Student: The target is a YlxP-like protein: MSIGSLIIEAMIYNAQSLKQKRSVTKSVAARLKQRLNVSIAEINHQDVWQRTEWAIVSVSAEKKQAEKELQKAISILETYNDLEITNITWEWL
The starting nanobody is: QLQLVESGGGLVQAGGSMRLSCAASRNTVDYVMGWHRQAPGKQRELVAKILGSRGAYADSVKGRFTISRDNTKNTVYLQMNSLKVEDTAVYYCAARHFLGSEMYWGQGTQVTVSS

The two are predicted to dock like this:
């Protein structure tokens, strides 16, 4: 059994309010949950409109499967034009 | 490690076109390649990025700019059409391995759009 996590820090360009930021972060969370077997939460910068930090977690019987799922999560994030990943930390349990 | 060199900038009239090039010192297949710009007195902003063959664009340039790559030449391009005065900036090529955090930057090329 492997539990993989990503801690992702990102910028959200053009957000001029918390409402605009949350529209982006909610869209990201919904798409990841719909497309992947992951759990996602914003863990920092909840009150900052141009920044976010997520934890994204996948569990599998094997590390390779959890890793592939988390790599797909990163690829989906890179499809967002108003989002730039500034830091990625991988952790394994 | 990874070196990026921009070229193709210069002076252009509004409504004109320009193509920027970014030559990488090595294979960038697994990198998110991108163009950022910084106008005087403003923060640097993402203009376009590409991973594989999929490009993504800032709203201010959608439909006017196209990012592309030629992996045989380790080169990324930004085709800029219908240029506006507000596109005036220093344009930087950037690269990040899609699984990592380190950003590599070029030294920048000036684009000036005159009315």
């Amino acid at each position: 059994m492997s539990i993989g996590s990503l801690i992702i820090e990102a910028m959200i360009y053009n957000a001029q309010s918390l409402k605009q930021k949350r529209s982006v972060t909610k869209s990201v969370a919904a798409r990841l949950k719909q497309r992947l077997n992951v759990s996602i939460a914003e863990i920092n910068h909840q009150d900052v409109w141009q920044r976010t930090e997520w934890a994204i977690v996948s569990v599998s019987a094997e590390k390779k499967q959890a890793e592939k799922e988390l790599q797909k999560a990163i690829s989906i994030l890179e499809t967002y034009n108003d989002l730039e990943i500034t830091n990625i930390t991988w952790e394994w349990l | 490690q990874l070196q990026l060199v921009e070229s193709g900038g210069g002076l252009v009239q509004a409504g004109g076109s320009m193509r920027l090039s970014c030559a990488a010192s090595r294979n960038t297949v697994d990198y998110v390649m991108g163009w950022h710009r910084q106008a005087p007195g403003k923060q640097r902003e993402l203009v376009a990025k590409i991973l594989g063959s999929r490009g993504a664009y800032a709203d201010s340039v959608k439909g006017r700019f196209t990012i592309s790559r030629d992996n045989t030449k380790n080169t990324v391009y930004l085709q800029m059409n219908s240029l506006k005065v507000e596109d005036t900036a220093v344009y930087y090529c950037a690269a990040r391995h899609f699984l990592g955090s380190e950003m590599y930057w070029g030294q920048g090329t000036q684009v000036t759009v005159s009315s």

Tutor: All structures and binding effects here come from computation rather than measurement.

Student: The first trial puts phenylalanine in place of Arg96, a CDR3 residue that forms a salt bridge with target Glu78 and rests against Ile85. Does that favour binding or disfavour it?

Tutor: It is predicted to disfavour it strongly. No reliable bound arrangement emerges, perhaps because a rigid, uncharged ring cannot reproduce arginine's pairing with the acid.

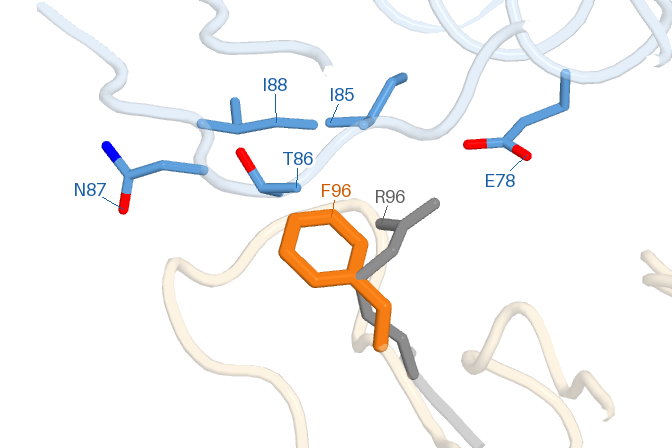
Phenylalanine (orange) in place of Arg96 (gray), with target residues including Glu78 and Ile85 in blue. The close-ups each come from a single predicted structure, whose polar contacts are dashed; the discussion ignores those that don't recur across predictions.

Student: What happens with tyrosine in place of that same Arg96?

Tutor: Predicted binding falls sharply, again without a trustworthy pose. A hydroxyl apparently cannot make up for arginine's contacts with target Glu78 and Ile85.

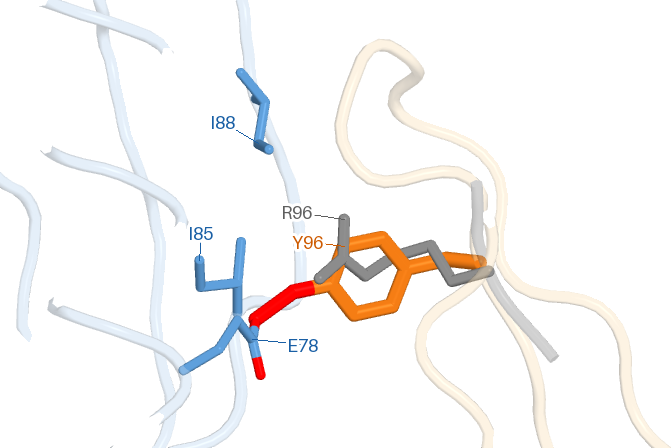
Tyrosine in place of Arg96, with target Glu78, Ile85 and Ile88.

Student: Phe98 in CDR3 only grazes target Ile74, Ser75 and Ile88. Is leucine in its place an improvement or a regression?

Tutor: A predicted improvement, making this the current lead. Leu98 settles against target Ile74, where a smaller, flexible hydrophobic side chain probably fits better than a flat ring.

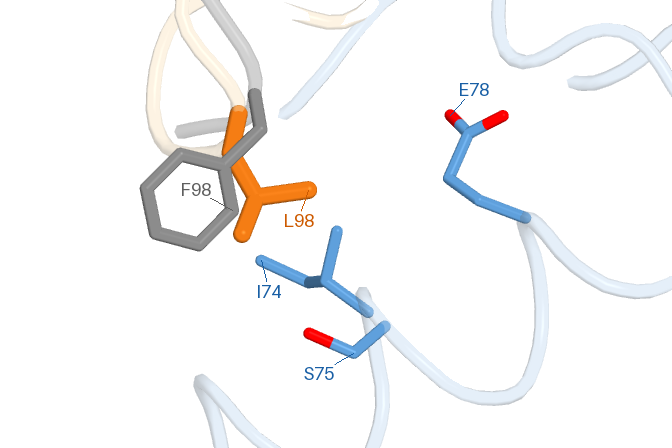
Leucine in place of Phe98, with target Ile74, Ser75 and Glu78.

Student: Met103 in CDR3 has no lasting target contact. Is complex formation favoured or disfavoured by arginine in its place?

Tutor: Favoured in the model, and the replacement is kept. Arg103 lies against target Glu84, forms a salt bridge with it and hydrogen-bonds to the Ile85 backbone. These contacts may help, though so might simply removing methionine.

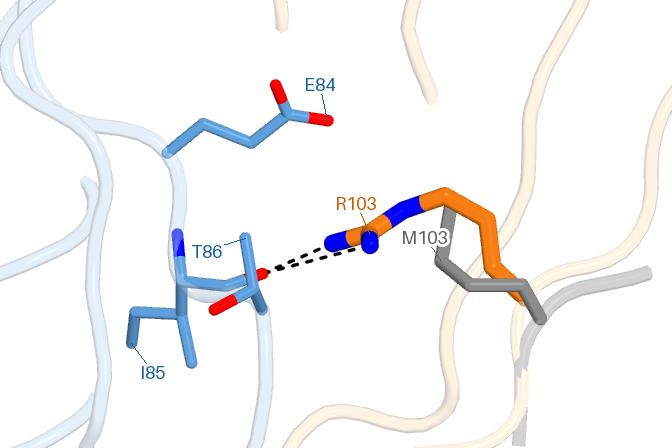
Arginine in place of Met103, with target Glu84, Ile85 and Thr86.

Student: Tyr57 in CDR2 hydrogen-bonds through its backbone to target Asn81. With glutamine in its place, would binding suffer?

Tutor: No, it is expected to improve, so Gln57 stays. It only brushes Asn81, but binder Asp59 gains a backbone hydrogen bond to target Asp82, despite their like charges. The benefit may come from a local rearrangement.

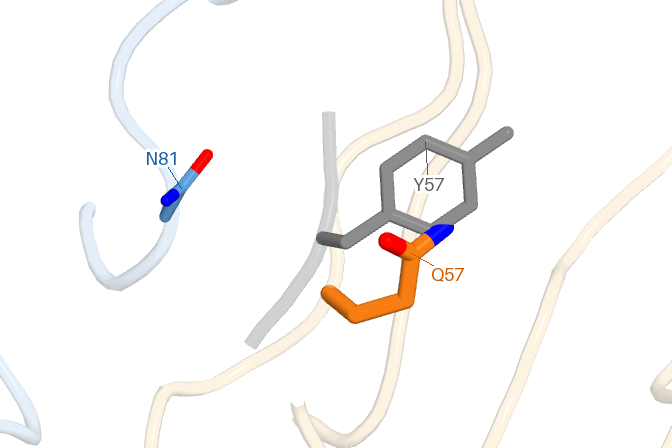
Glutamine in place of Tyr57, with target Asn81.

Student: Gly100 in CDR3 just skims target Ile88. Does isoleucine in its place favour binding or disfavour it?

Tutor: It strongly disfavours predicted binding, leaving no dependable pose. Glycine's slight contact does not explain why.

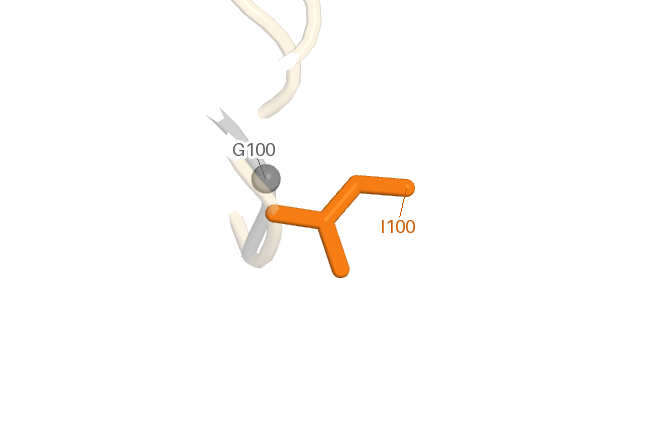
Isoleucine in place of Gly100, with no target residue close enough to draw.

Student: What happens with glycine in place of Leu98, the CDR3 residue now resting on target Ile74?

Tutor: Computed binding drops steeply. Gly98 hardly reaches target Ile74 or Ile88. Binder Arg96 gains a hydrogen bond to the target's Ile85 backbone while Arg103 loses its own, and binder Leu99 and Ser101 stop packing against target Trp90 and Asn87, respectively. Leucine probably helps seat the whole loop.

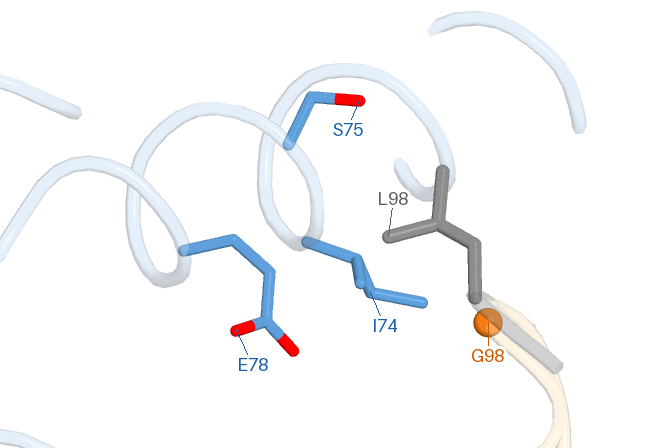
Glycine in place of Leu98, with target Ile74, Ser75 and Glu78.

Student: Lys49 in CDR2 lies against target Glu78, forms a salt bridge with it and hydrogen-bonds to the backbones of Glu78, Tyr80 and Leu83. Is tryptophan in its place an improvement or a regression?

Tutor: A large predicted regression, with no credible pose. Lysine's charged tip seems suited to a cluster of oxygens that a bulky indole cannot satisfy.

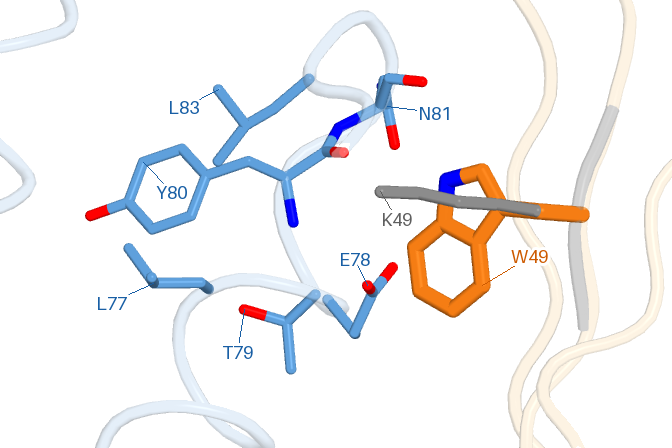
Tryptophan in place of Lys49, laid onto the earlier design's pose, with target residues including Glu78, Tyr80 and Leu83.

Student: Leu51 in CDR2 lightly touches target Glu78. Is complex formation favoured or disfavoured by isoleucine in its place?

Tutor: Disfavoured, the prediction says. Ile51 makes the same faint contact, so the contacts leave this loss unexplained.

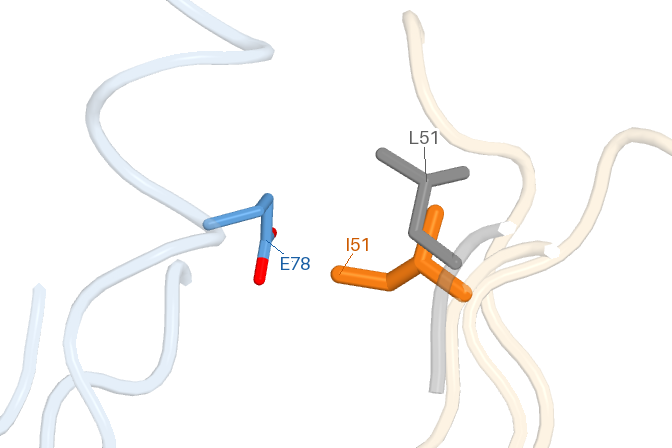
Isoleucine in place of Leu51, with target Glu78.

Student: With lysine in place of Gly100, which skims target Ile88, would binding suffer?

Tutor: Yes, predicted binding suffers badly. Lys100 finds no steady partner. Although binder Arg96 gains a hydrogen bond to the target's Ile85 backbone, CDR3 loses packing against target Ile74, Asn87 and Trp90, suggesting a disturbed loop.

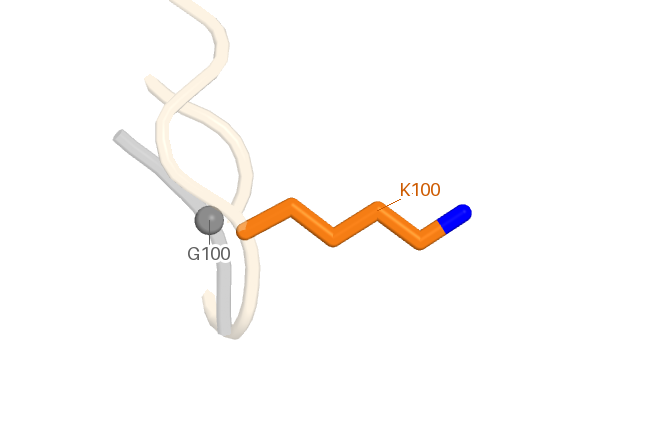
Lysine in place of Gly100, with no target residue near enough to show.

Student: Does lysine in place of Arg96, the partner of target Glu78 and Ile85, favour binding or disfavour it?

Tutor: It heavily disfavours modelled binding, and the pose is uncertain. Positive charge alone seems insufficient. Since both aromatic replacements also fare poorly, arginine's reach and flat, hydrogen-bonding tip probably matter.

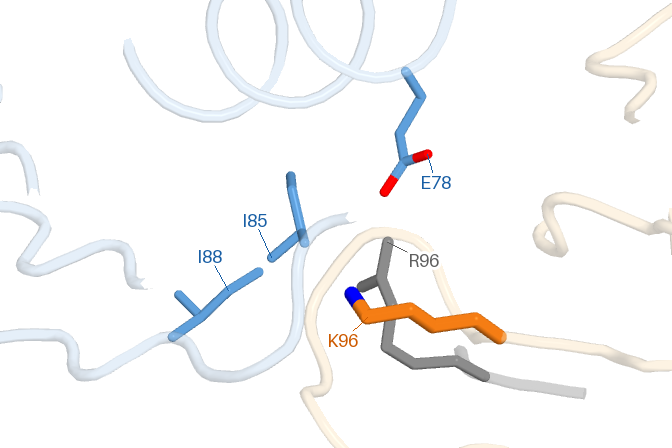
Lysine in place of Arg96, with target Glu78, Ile85 and Ile88.

Student: Val32 in CDR1 leans on target Glu78. What happens with arginine in its place?

Tutor: Binding is expected to fall sharply, and no convincing complex appears. Binder Lys49 and Arg96 already pair with that acid, so another long, positive side chain may crowd them.

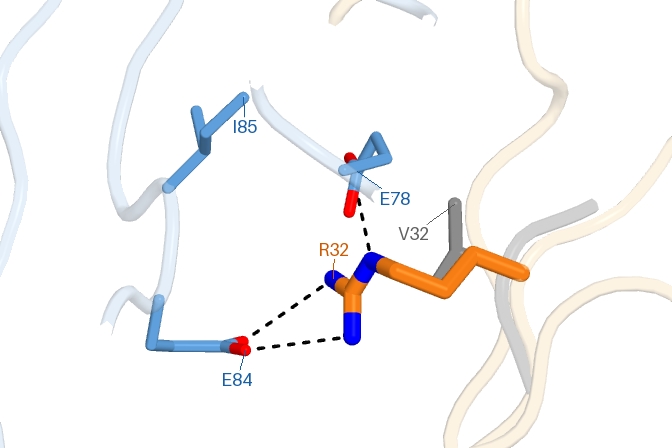
Arginine in place of Val32, with target Glu78, Glu84 and Ile85.

Student: Ala58 in CDR2 scarcely reaches target Asn81 and Asp82. Is arginine in its place an improvement or a regression?

Tutor: A predicted improvement, and it joins the current lead. Arg58 lies against target Tyr13 and Asp82, forming a salt bridge with the latter. The binder's framework Leu46 also gains a backbone hydrogen bond to target Tyr13 and contact with Glu84. Arginine plausibly fills a gap and offsets the negative charge that binder Asp59 brings near target Asp82.

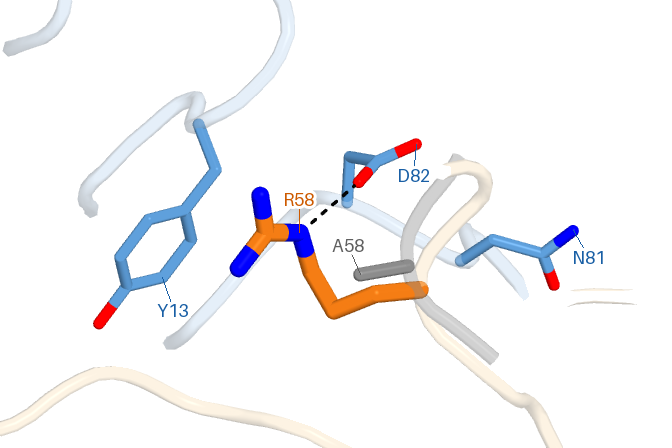
Arginine in place of Ala58, with target Tyr13, Asn81 and Asp82.

Student: Is complex formation favoured or disfavoured by tyrosine in place of Gly100, which still grazes target Ile88?

Tutor: Neither, by prediction, so glycine stays. Tyr100 also grazes Ile88, while binder Ser101 loses its packing against target Asn87. Bulk alone therefore seems not to explain the isoleucine and lysine results, although those involve an earlier lead.

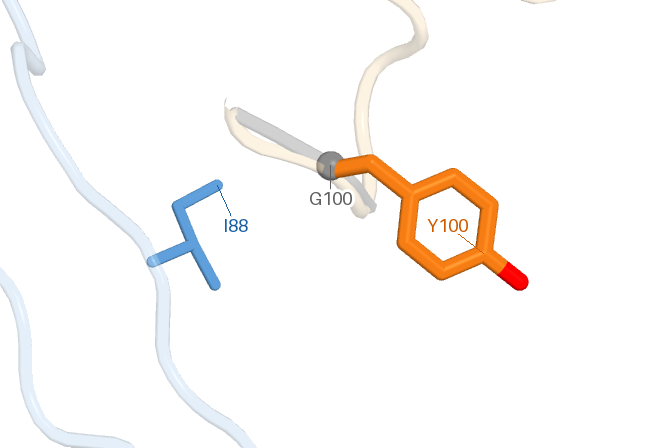
Tyrosine in place of Gly100, with target Ile88.

Student: Arg103 in CDR3 pairs with target Glu84 and bonds to the Ile85 backbone. With valine in its place, would binding suffer?

Tutor: No, it is predicted to hold about steady, though Val103 makes no lasting target contact. Arginine is retained, but its salt bridge looks dispensable, and the earlier gain may owe something to losing methionine.

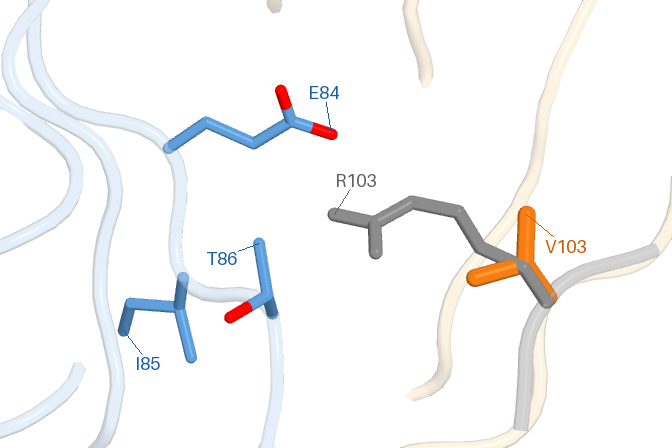
Valine in place of Arg103, with target Glu84, Ile85 and Thr86.

Student: Leu99 in CDR3 rests on target Gln71 and Trp90, and its backbone hydrogen-bonds to Trp90. Does valine in its place favour binding or disfavour it?

Tutor: Neither, it seems from the model, so leucine remains. Val99 preserves those contacts, although binder Arg103 stops packing against target Glu84. A shorter hydrophobic side chain apparently suffices.

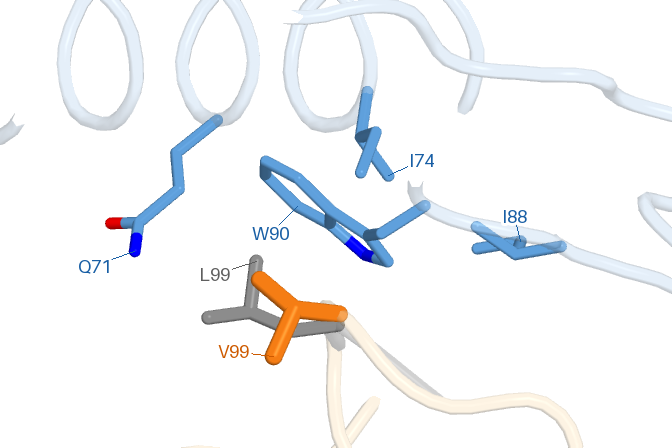
Valine in place of Leu99, with target residues including Gln71 and Trp90.

Student: Now that the current lead carries Arg58, what happens with arginine in place of Val32, still against target Glu78?

Tutor: Predicted binding again drops steeply. This time Arg32 forms a salt bridge with target Glu84, which binder His36 also presses against. But binder Leu51, Ala56 and Leu98 lose their packing with target Ser75, Asn81 and Ile74, respectively. The new charge pair probably comes at the expense of overall fit.

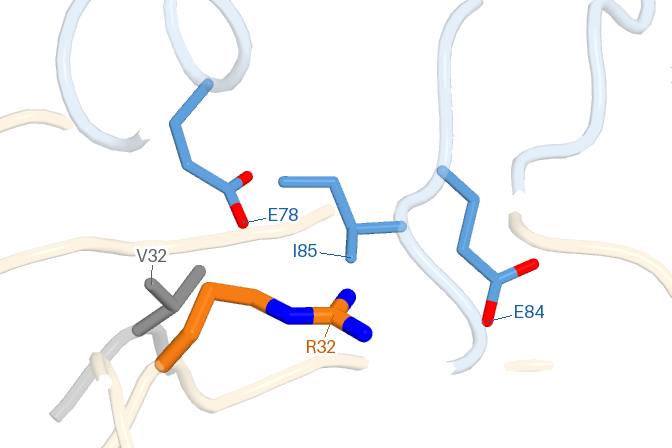
Arginine in place of Val32, with target Glu78, Glu84 and Ile85.

Student: Ser101 in CDR3 sits against target Asn87, hydrogen-bonding to it and to the Ile88 backbone. Is isoleucine in its place an improvement or a regression?

Tutor: A large computed regression. Ile101 contacts target Thr86 and Asn87 without those hydrogen bonds, and binder Arg96 and Arg103 lose packing against target Ile85 and Glu84, respectively. Hydrophobic contact seems a poor exchange for serine's hydroxyl.

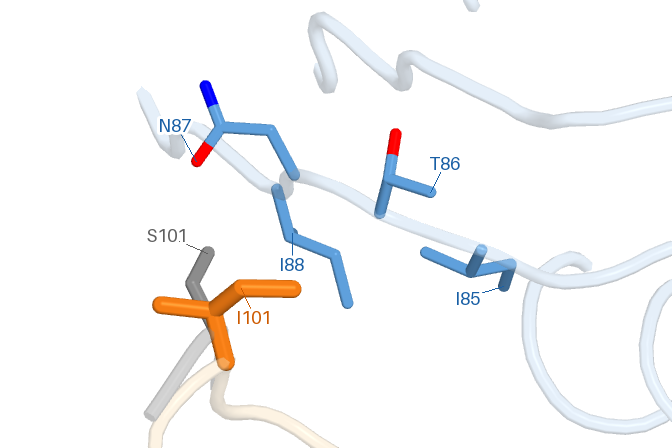
Isoleucine in place of Ser101, with target residues including Thr86, Asn87 and Ile88.

Student: Is complex formation favoured or disfavoured by leucine in place of that same hydrogen-bonding Ser101?

Tutor: Strongly disfavoured in the prediction. Leu101 rests against target Asn87 and Ile88 but bonds to neither, and binder Arg103 again loses packing with target Glu84. Both replacements suggest that this strand prefers a small, polar partner.

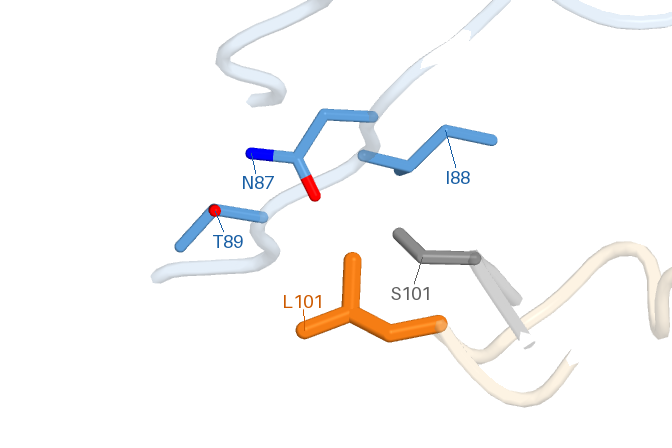
Leucine in place of Ser101, with target Asn87, Ile88 and Thr89.

Student: Which design comes out best overall?

Tutor: The one carrying glutamine in place of Tyr57, arginine in place of Ala58, leucine in place of Phe98 and arginine in place of Met103. It is predicted to bind far better than the starting nanobody, with a confidently modelled interface.

Its sequence is: QLQLVESGGGLVQAGGSMRLSCAASRNTVDYVMGWHRQAPGKQRELVAKILGSRGAQRDSVKGRFTISRDNTKNTVYLQMNSLKVEDTAVYYCAARHLLGSERYWGQGTQVTVSS

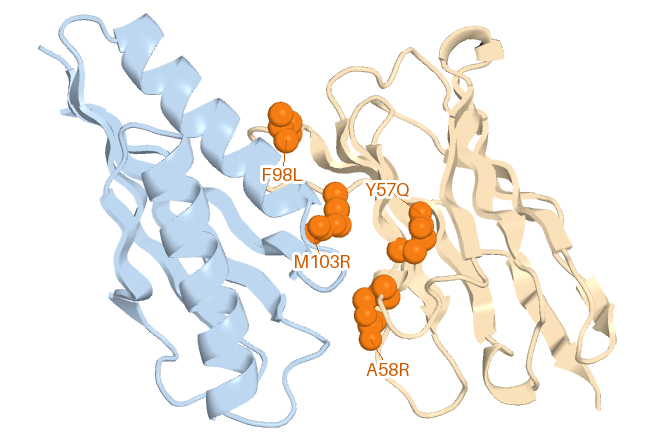
The whole final complex, with the target pale blue, the binder pale orange and side chains that differ from the start as orange spheres.

Student: What does this target want from a binder?

Tutor: The predictions favour specific positive side chains around target Glu78: binder Arg96, where even lysine falls short, and Lys49, which also bonds to the target's backbone. They favour compact Val32 beside that acid, and Arg58 reaching target Tyr13 and Asp82, with Gln57 perhaps helping indirectly.

In CDR3, they favour hydrophobic Leu98 against the target's helical Ile74, and small, polar Ser101 bonding to the target strand at Asn87 and Ile88. Binder position 99 accepts leucine or valine, and position 103 arginine or valine.

On the binder, they argue against aromatic rings at 49 or 96, arginine at 32, isoleucine at 51, glycine at 98, isoleucine or lysine at 100, and bulky hydrophobic residues at 101. An added salt bridge appears worthwhile only when the surrounding packing survives.